Reshaping a nanobody against a staphylococcal acetyltransferase

An aspartate on a helix stands out at this site on the target, a GNAT family N-acetyltransferase from Staphylococcus. The starting nanobody meets it with both a salt bridge and a hydrogen bond, and lays hydrophobic side chains against two nearby leucines. Every structure and binding outcome here is a computed prediction, with no assay behind it.

Target: MRKLTVKDMLWIESIAKIQEYYIEKRETHYNATHLSIGLRQDMIIQRLKHSNDIILIELSEDTQRLISFIWGHFEAVQEKVITEMIYTDPHFRGLGHAKRLKIALENWAIEMGAKSIEGMVDATNDAMIELNKANGYAISHVKMRKDLR

Starting nanobody: QVQLQESGGGLVQAGGSLRLSCAASGHTFSISAEGWFRQAPGKEREFVGAIFLASGRTSYADSVKDRFTISRDNAKNTVYLEMNNLKPEDTAVYYCAAGYARPLSGGSFSMIEYWGQGTQVTVSS

In silico complex, binder last:
Amino acid sequence: MRKLTVKDMLWIESIAKIQEYYIEKRETHYNATHLSIGLRQDMIIQRLKHSNDIILIELSEDTQRLISFIWGHFEAVQEKVITEMIYTDPHFRGLGHAKRLKIALENWAIEMGAKSIEGMVDATNDAMIELNKANGYAISHVKMRKDLR
Amino acid sequence: QVQLQESGGGLVQAGGSLRLSCAASGHTFSISAEGWFRQAPGKEREFVGAIFLASGRTSYADSVKDRFTISRDNAKNTVYLEMNNLKPEDTAVYYCAAGYARPLSGGSFSMIEYWGQGTQVTVSS
Repeated sequence: MRKLTVKDMLWIESIAKIQEYYIEKRETHYNATHLSIGLRQDMIIQRLKHSNDIILIELSEDTQRLISFIWGHFEAVQEKVITEMIYTDPHFRGLGHAKRLKIALENWAIEMGAKSIEGMVDATNDAMIELNKANGYAISHVKMRKDLR
Repeated sequence: QVQLQESGGGLVQAGGSLRLSCAASGHTFSISAEGWFRQAPGKEREFVGAIFLASGRTSYADSVKDRFTISRDNAKNTVYLEMNNLKPEDTAVYYCAAGYARPLSGGSFSMIEYWGQGTQVTVSS
């Protein structure tokens, strides 16, 4: 596990792709393109330079592959950390990556003076919901959707 | 609403140079990135290069790296593609694209893209 920096352009690109493809899967009429991926890379760089953000990564043994990451943002006005995204490669799930990364983010949140930490979890992601409950998270809100037509 | 107009296309001999322009008009103040794509007959549209306006960072496809340069005139809302050492393989319709970040629910964002109509570049051997 290590902290991502603006010098880690390979991993910044990997994270940008993961986020863009996630949005593409969930949003009708959205396509990940080189331009949208590049814009997200630039946004990640700007957040690392100029915002209260941290990205923690876990790499494969040979350091050639991004296995997992967590991205947190400290919202200073409300004194909370927002988990922007947590990701583990599907082939490496159930090996404790997410748990280690969440613990490290919570420690960072304490260092920043946060009073709480929160994040959105898909309602179908039972593994993450149970991990969060086991680590002292409580459900605060649910998002409900009704498709019209 | 953003309108994009490409210009500067034409016929050029291999080894030659050409400069494309893309002028943006309309609600341009929110544009966050601008780029160039190209499509040869019977091929898929491919990325050429982009400039990201907050950082000034540029990115290029490997096939054009070191031969093509993107720059921007902020006062004119115009992006340029300087193409050098042109090859017959560079023959394509070149499209300008522009994008800006649109917020999604939950504090994330997506990119909305606008496209020009394209300009033909033909490189003869």

Numbering runs sequentially along each chain, without an antibody scheme. All mutations are in the binder, and each candidate is made from and compared with the best design so far, called the reference.

1. G106S, in CDR3, is predicted to make the binder stick much more tightly. Neither residue makes a steady target contact, so the contacts at this position leave the gain unexplained, though serine may restrict a flexible loop. The pose shifts: binder Phe47 and Phe52 settle on target Leu35, and binder Ser32 moves from target Leu39 to Asp42. This becomes the reference.

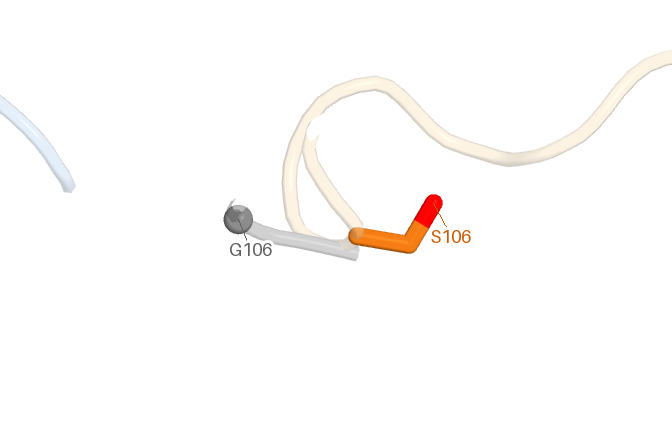
G106S, with no target residue near enough to draw; in the close-ups, old side chains are gray, new ones orange and target residues blue. Dashes in these pictures mark polar contacts in a single prediction; the text follows the consensus of the predictions, so the two can differ.

2. In the A54I + F109L variant, predicted recognition is poorer. In CDR2, Ala54 has a backbone hydrogen bond to target Asp42 and packs on Asp42, Ile45 and Gln46; isoleucine keeps only Gln46. In CDR3, Leu109 abandons target Ile23, Glu27 and Tyr30 for Met43 and a backbone bond to Arg40. The whole pose moves, so neither mutation can be blamed alone, and both are dropped.

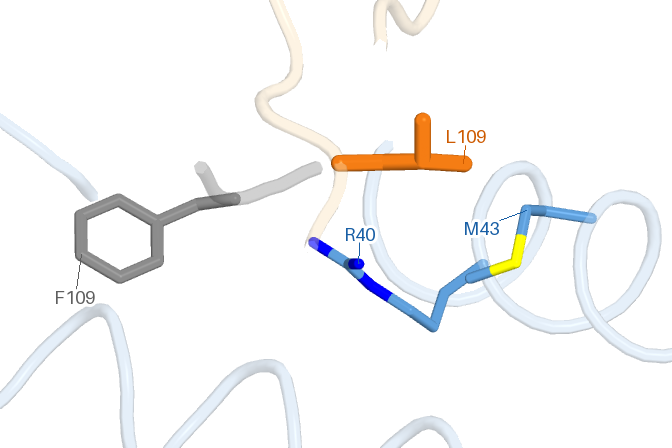
F109L beside target Arg40 and Met43, with the old binder laid onto the new pose.

3. In terms of modelled binding, R57Y + G99V is an improvement. Arg57 in CDR2 only grazes the target, whereas tyrosine packs on its Met9 and Gln41 and hydrogen-bonds to Gln41. In CDR3, Val99 puts a hydrophobic side chain on target Leu35, where glycine has none to offer. Either could help, as could the accompanying shift in pose. Both are carried forward.

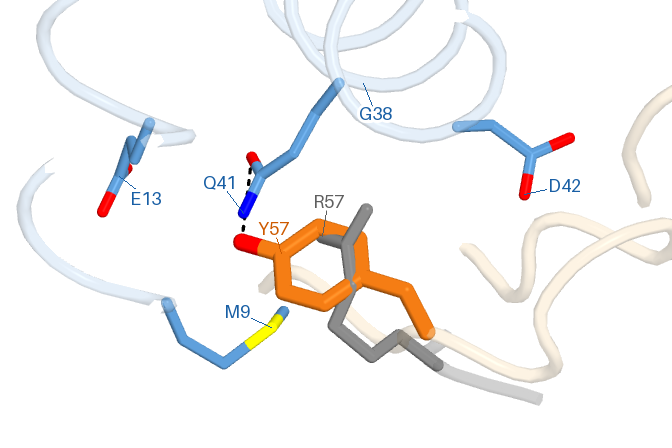
R57Y with target Met9, Glu13, Gly38, Gln41 and Asp42.

4. Per the model, F52Y + A54I probably lowers affinity. Tyr52 keeps the CDR2 phenylalanine's packing on target Leu35, Gly38, Leu39 and Asp42, and adds a hydrogen bond to the backbone of target His34. Ile54 loses alanine's backbone bond to target Gln46. The new bond may not repay the cost of burying a hydroxyl, but the two effects cannot be separated. The reference stands.

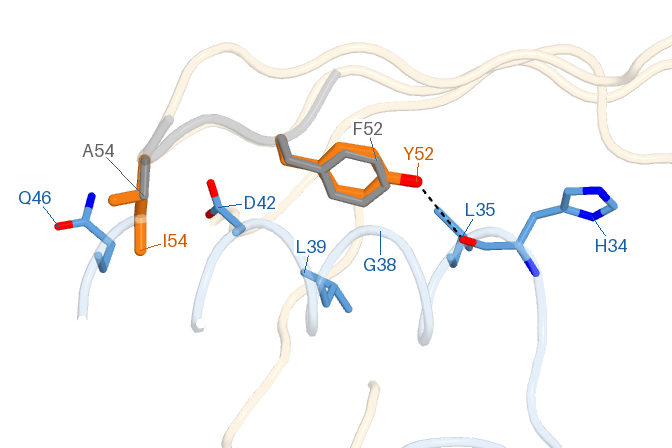
F52Y + A54I with target His34, Leu35, Gly38, Leu39, Asp42 and Gln46.

5. For A54N + F109Y, the model returns impaired binding. Asn54 trades a backbone bond to target Gln46 for a hydrogen bond to Asp42. Tyr109 still packs on target Leu39 and Arg40 and bonds to the Leu39 backbone, but loses its own backbone bond to Tyr30. These polar groups may shed water merely to exchange one bond for another. Neither is kept.

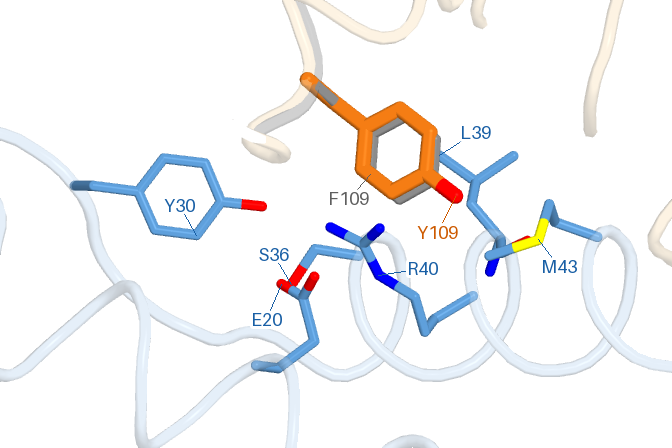
F109Y with target Glu20, Tyr30, Ser36, Leu39, Arg40 and Met43.

6. A54I + P103L is expected to tighten the binder's hold. Ile54 now packs on target Asp42 as well as Gln46, and its backbone bond switches to Asp42. Leu103 in CDR3 brushes target Arg40 and Met43, where proline has no steady contact. Binder Tyr57 and Ser59 gain hydrogen bonds to target Glu13 and His34, respectively. Since A54I also appears in two weaker candidates, context or P103L may be decisive. The pair enters the reference.

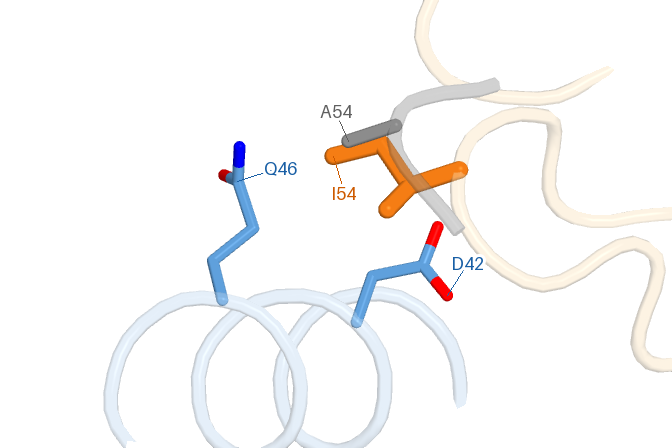
A54I with target Asp42 and Gln46.

7. In the I54A + Y57R variant, predicted recognition about equals that of the reference. Ala54 retains only a faint touch on target Asp42 and Gln46. Arg57 gives up the bond to target Glu13 but forms a salt bridge with Asp42 and a bond to the Gly38 backbone, perhaps compensating. Neither Ile54 nor Tyr57 seems indispensable, though both stay.

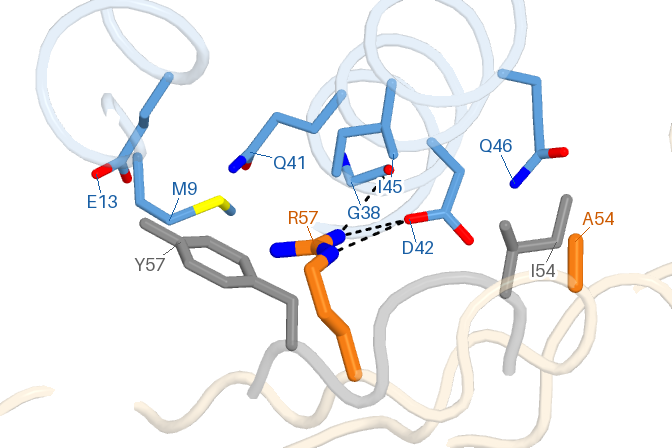
I54A + Y57R with target Met9, Glu13, Gly38, Gln41, Asp42, Ile45 and Gln46.

8. In terms of predicted binding, S32F + F52G is a large step backward, and the model cannot place the binder with confidence. Glycine removes the ring that covers target Leu35, Gly38 and Leu39. In CDR1, phenylalanine adds bulk where serine lightly touches target Leu39 and Asp42. A cavity, crowding or both could be responsible, and the pair is discarded.

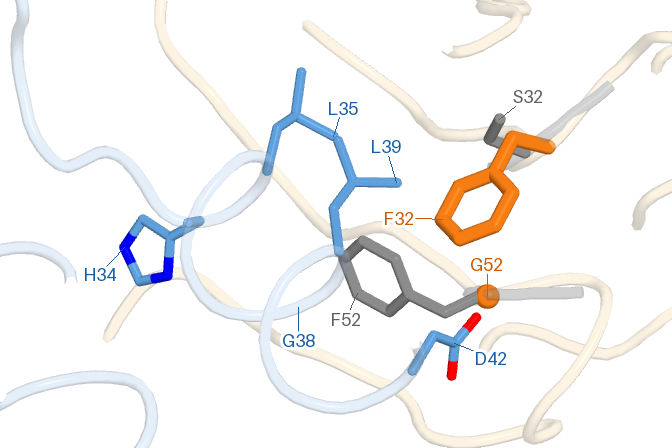
S32F + F52G laid onto the earlier pose, with target His34, Leu35, Gly38, Leu39 and Asp42.

9. Per the model, L103F + S108I probably leaves affinity about where it is. Phe103 packs on target Met43, which leucine only brushes. Ile108 in CDR3 keeps serine's contact with target Tyr30 but replaces its hydrogen bond to Glu27 with packing. The added nonpolar contact may simply offset the lost bond. The reference is unchanged.

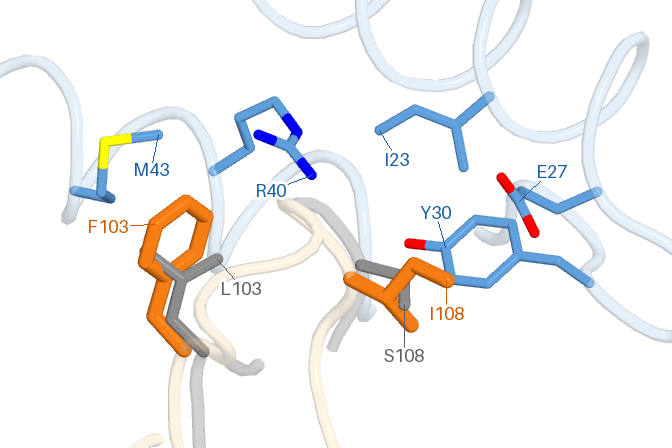
L103F + S108I with target Ile23, Glu27, Tyr30, Arg40 and Met43.

10. For Y57L + F109S, computed binding is severely impaired, and no reliable pose emerges. Leucine cannot reproduce tyrosine's hydrogen bond to target Glu13, and serine lacks the ring that lies on target Leu39 and Arg40. Since candidate 7 does without the Glu13 bond, I suspect position 109, although this pair cannot prove it. Neither mutation is retained.

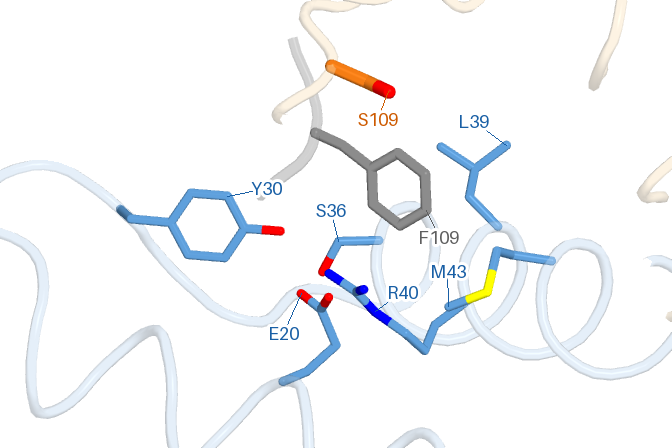
F109S laid onto the earlier pose, with target Glu20, Tyr30, Ser36, Leu39, Arg40 and Met43.

11. With L103F alone, the binder is predicted to stick about as before. The ring packs on target Leu39, Arg40 and Met43, but binder Phe109 exchanges target Arg40 for Ser36, and binder Ser108 loses its packing on target Tyr30. The larger side chain seems to redistribute the loop's contacts without net benefit, so leucine stays.

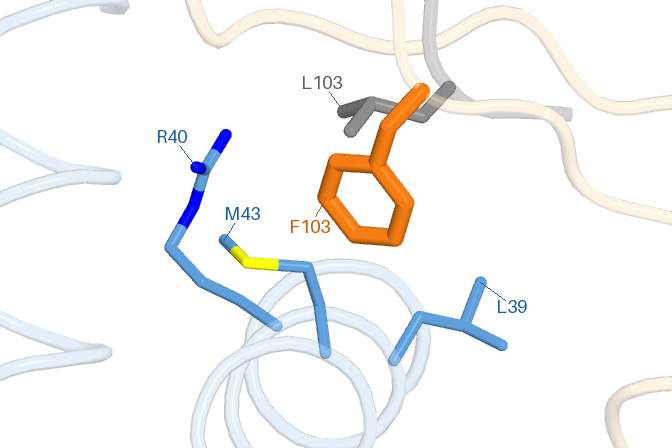
L103F with target Leu39, Arg40 and Met43.

12. In the L53M + S108P variant, modelled recognition improves. Met53 in CDR2 makes a backbone hydrogen bond to target Asp42, which leucine hardly reaches. Pro108 forfeits the bond to target Glu27 but packs on Ile23, Glu27 and Tyr30. Binder Leu103 also settles on target Leu39 and Met43, and the binder's Leu104 backbone bonds to target Arg47. Proline may hold CDR3 in a favorable shape, though its share of the gain is unknown. This is the new reference.

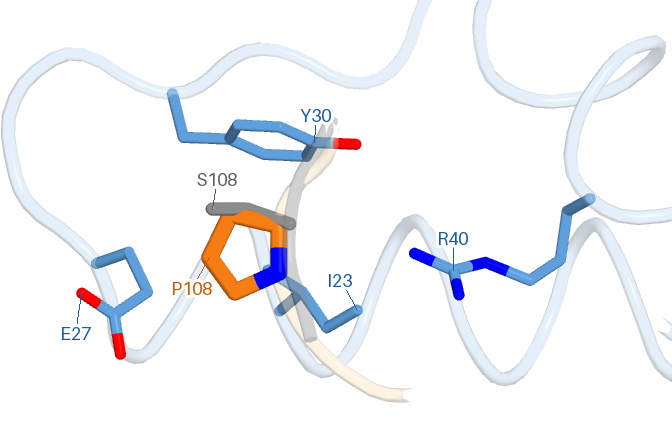
S108P with target Ile23, Glu27, Tyr30 and Arg40.

13. In terms of predicted binding, S32A + L104G is neither a gain nor a loss. Ala32 skims target Leu39 and Asp42 just as serine does. Gly104 in CDR3 preserves the bond to target Arg47, which comes from the backbone and needs no side chain. The reference stands.

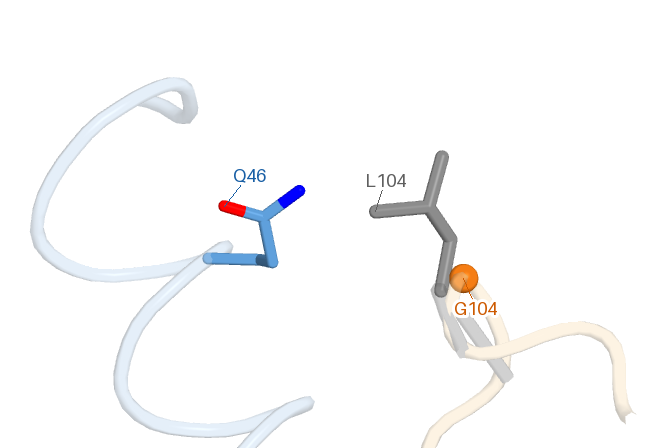
L104G beside target Gln46.

14. Per the model, V99T + F109A probably lowers affinity sharply. Threonine resembles valine in shape but is polar, and the packing on target Leu35 disappears. Ala109 only skims target Ser36 and Leu39 and loses the backbone bond to Tyr30. Binder Ser106 also loses a backbone bond to target Gln19. Thinner hydrophobic cover at both positions is a plausible cause, and both mutations are dropped.

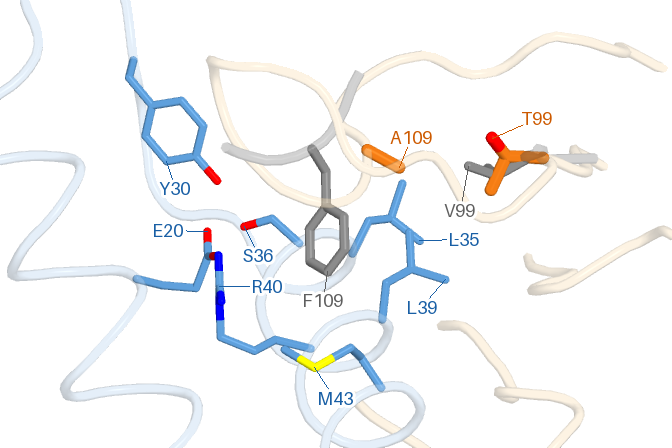
V99T + F109A with target Glu20, Tyr30, Leu35, Ser36, Leu39, Arg40 and Met43.

15. For F52K, the model gives greatly impaired binding and cannot settle on a pose. This single mutation isolates the position. The flat ring lies across target Leu35, Gly38 and Leu39, and a flexible, charged lysine presumably suits that nonpolar surface poorly, even with target Asp42 nearby. Phenylalanine stays.

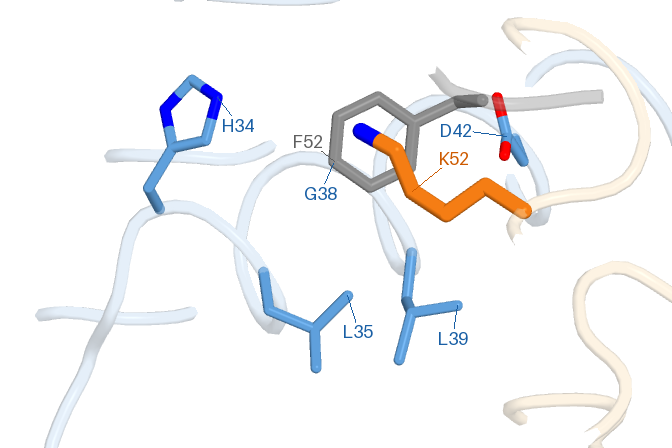
F52K with target His34, Leu35, Gly38, Leu39 and Asp42.

16. E34M, in CDR1, is expected to leave the binder's hold much as it is. Neither glutamate nor methionine makes a steady target contact, which probably explains why removing the charge matters so little. The mutation is not adopted.

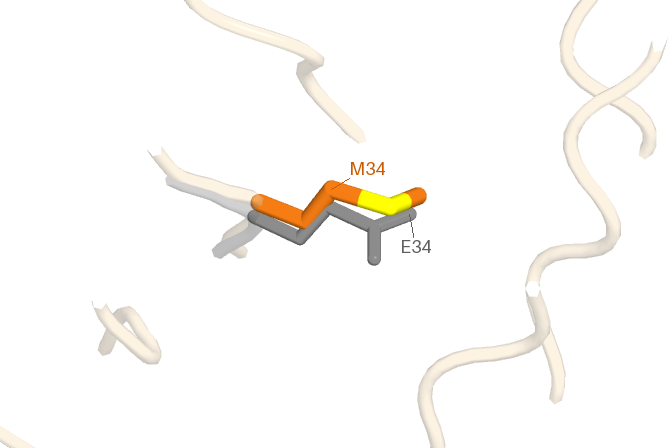
E34M, with no target residue near enough to draw.

17. In the L104G + F109L variant, predicted recognition matches that of the reference. Gly104 again keeps the backbone bond to target Arg47. Leu109 keeps its backbone bond to target Tyr30 and packs on Ser36, Leu39 and Arg40. In this pose, unlike that of candidate 2, leucine reproduces phenylalanine's contacts, suggesting that hydrophobic bulk matters more than aromaticity. The reference is unchanged.

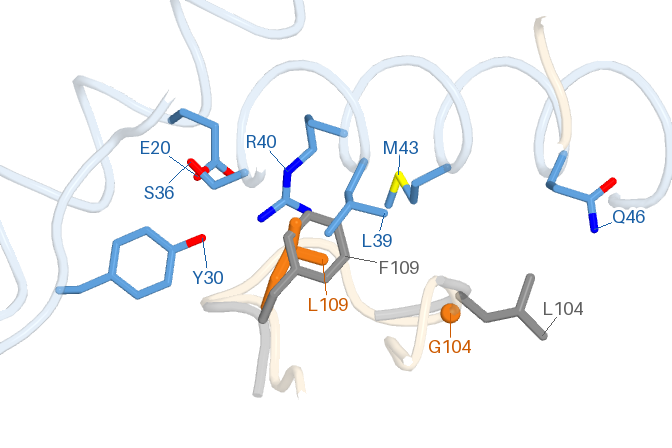
L104G + F109L with target Glu20, Tyr30, Ser36, Leu39, Arg40, Met43 and Gln46.

The best design overall is candidate 12, carrying L53M + A54I + R57Y + G99V + P103L + G106S + S108P. It is predicted to bind far better than the start, with a confidently modelled interface.

Final nanobody: QVQLQESGGGLVQAGGSLRLSCAASGHTFSISAEGWFRQAPGKEREFVGAIFMISGYTSYADSVKDRFTISRDNAKNTVYLEMNNLKPEDTAVYYCAAVYARLLSSGPFSMIEYWGQGTQVTVSS

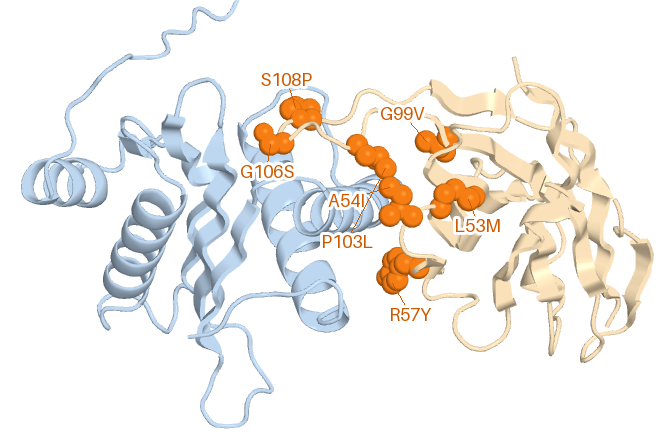
The final complex, with the target pale blue, the binder pale orange and side chains that differ from the start as orange spheres.

Above all, the predictions favor hydrophobic cover for target Leu35 and Leu39. That means phenylalanine at binder position 52 and a sizeable nonpolar residue, phenylalanine or leucine, at 109. Binder Val99, Met111 and the framework residues Phe37 and Phe47 surround them, and either leucine or phenylalanine serves at 103, near target Met43.

Around this core, the favored design bonds to target Asp42 through the backbone of binder residues 53 to 55 and the Ser55 hydroxyl, with tyrosine or arginine workable at 57. In CDR3, Pro108 rests on target Ile23, Glu27 and Tyr30, while the loop's backbone bonds to target Gln19, Tyr30, Arg40 and Arg47. Serine is strongly favored over glycine at binder position 106, and in the final model it also bonds to target Glu84. The tested changes at binder positions 34 and 104, and alanine at 32, make little predicted difference.

The clearest thing to avoid is lysine at binder position 52. On the evidence of paired mutations, the predictions also caution against small residues at 52 or 109, and against adding a hydroxyl to either ring for the sake of a hydrogen bond.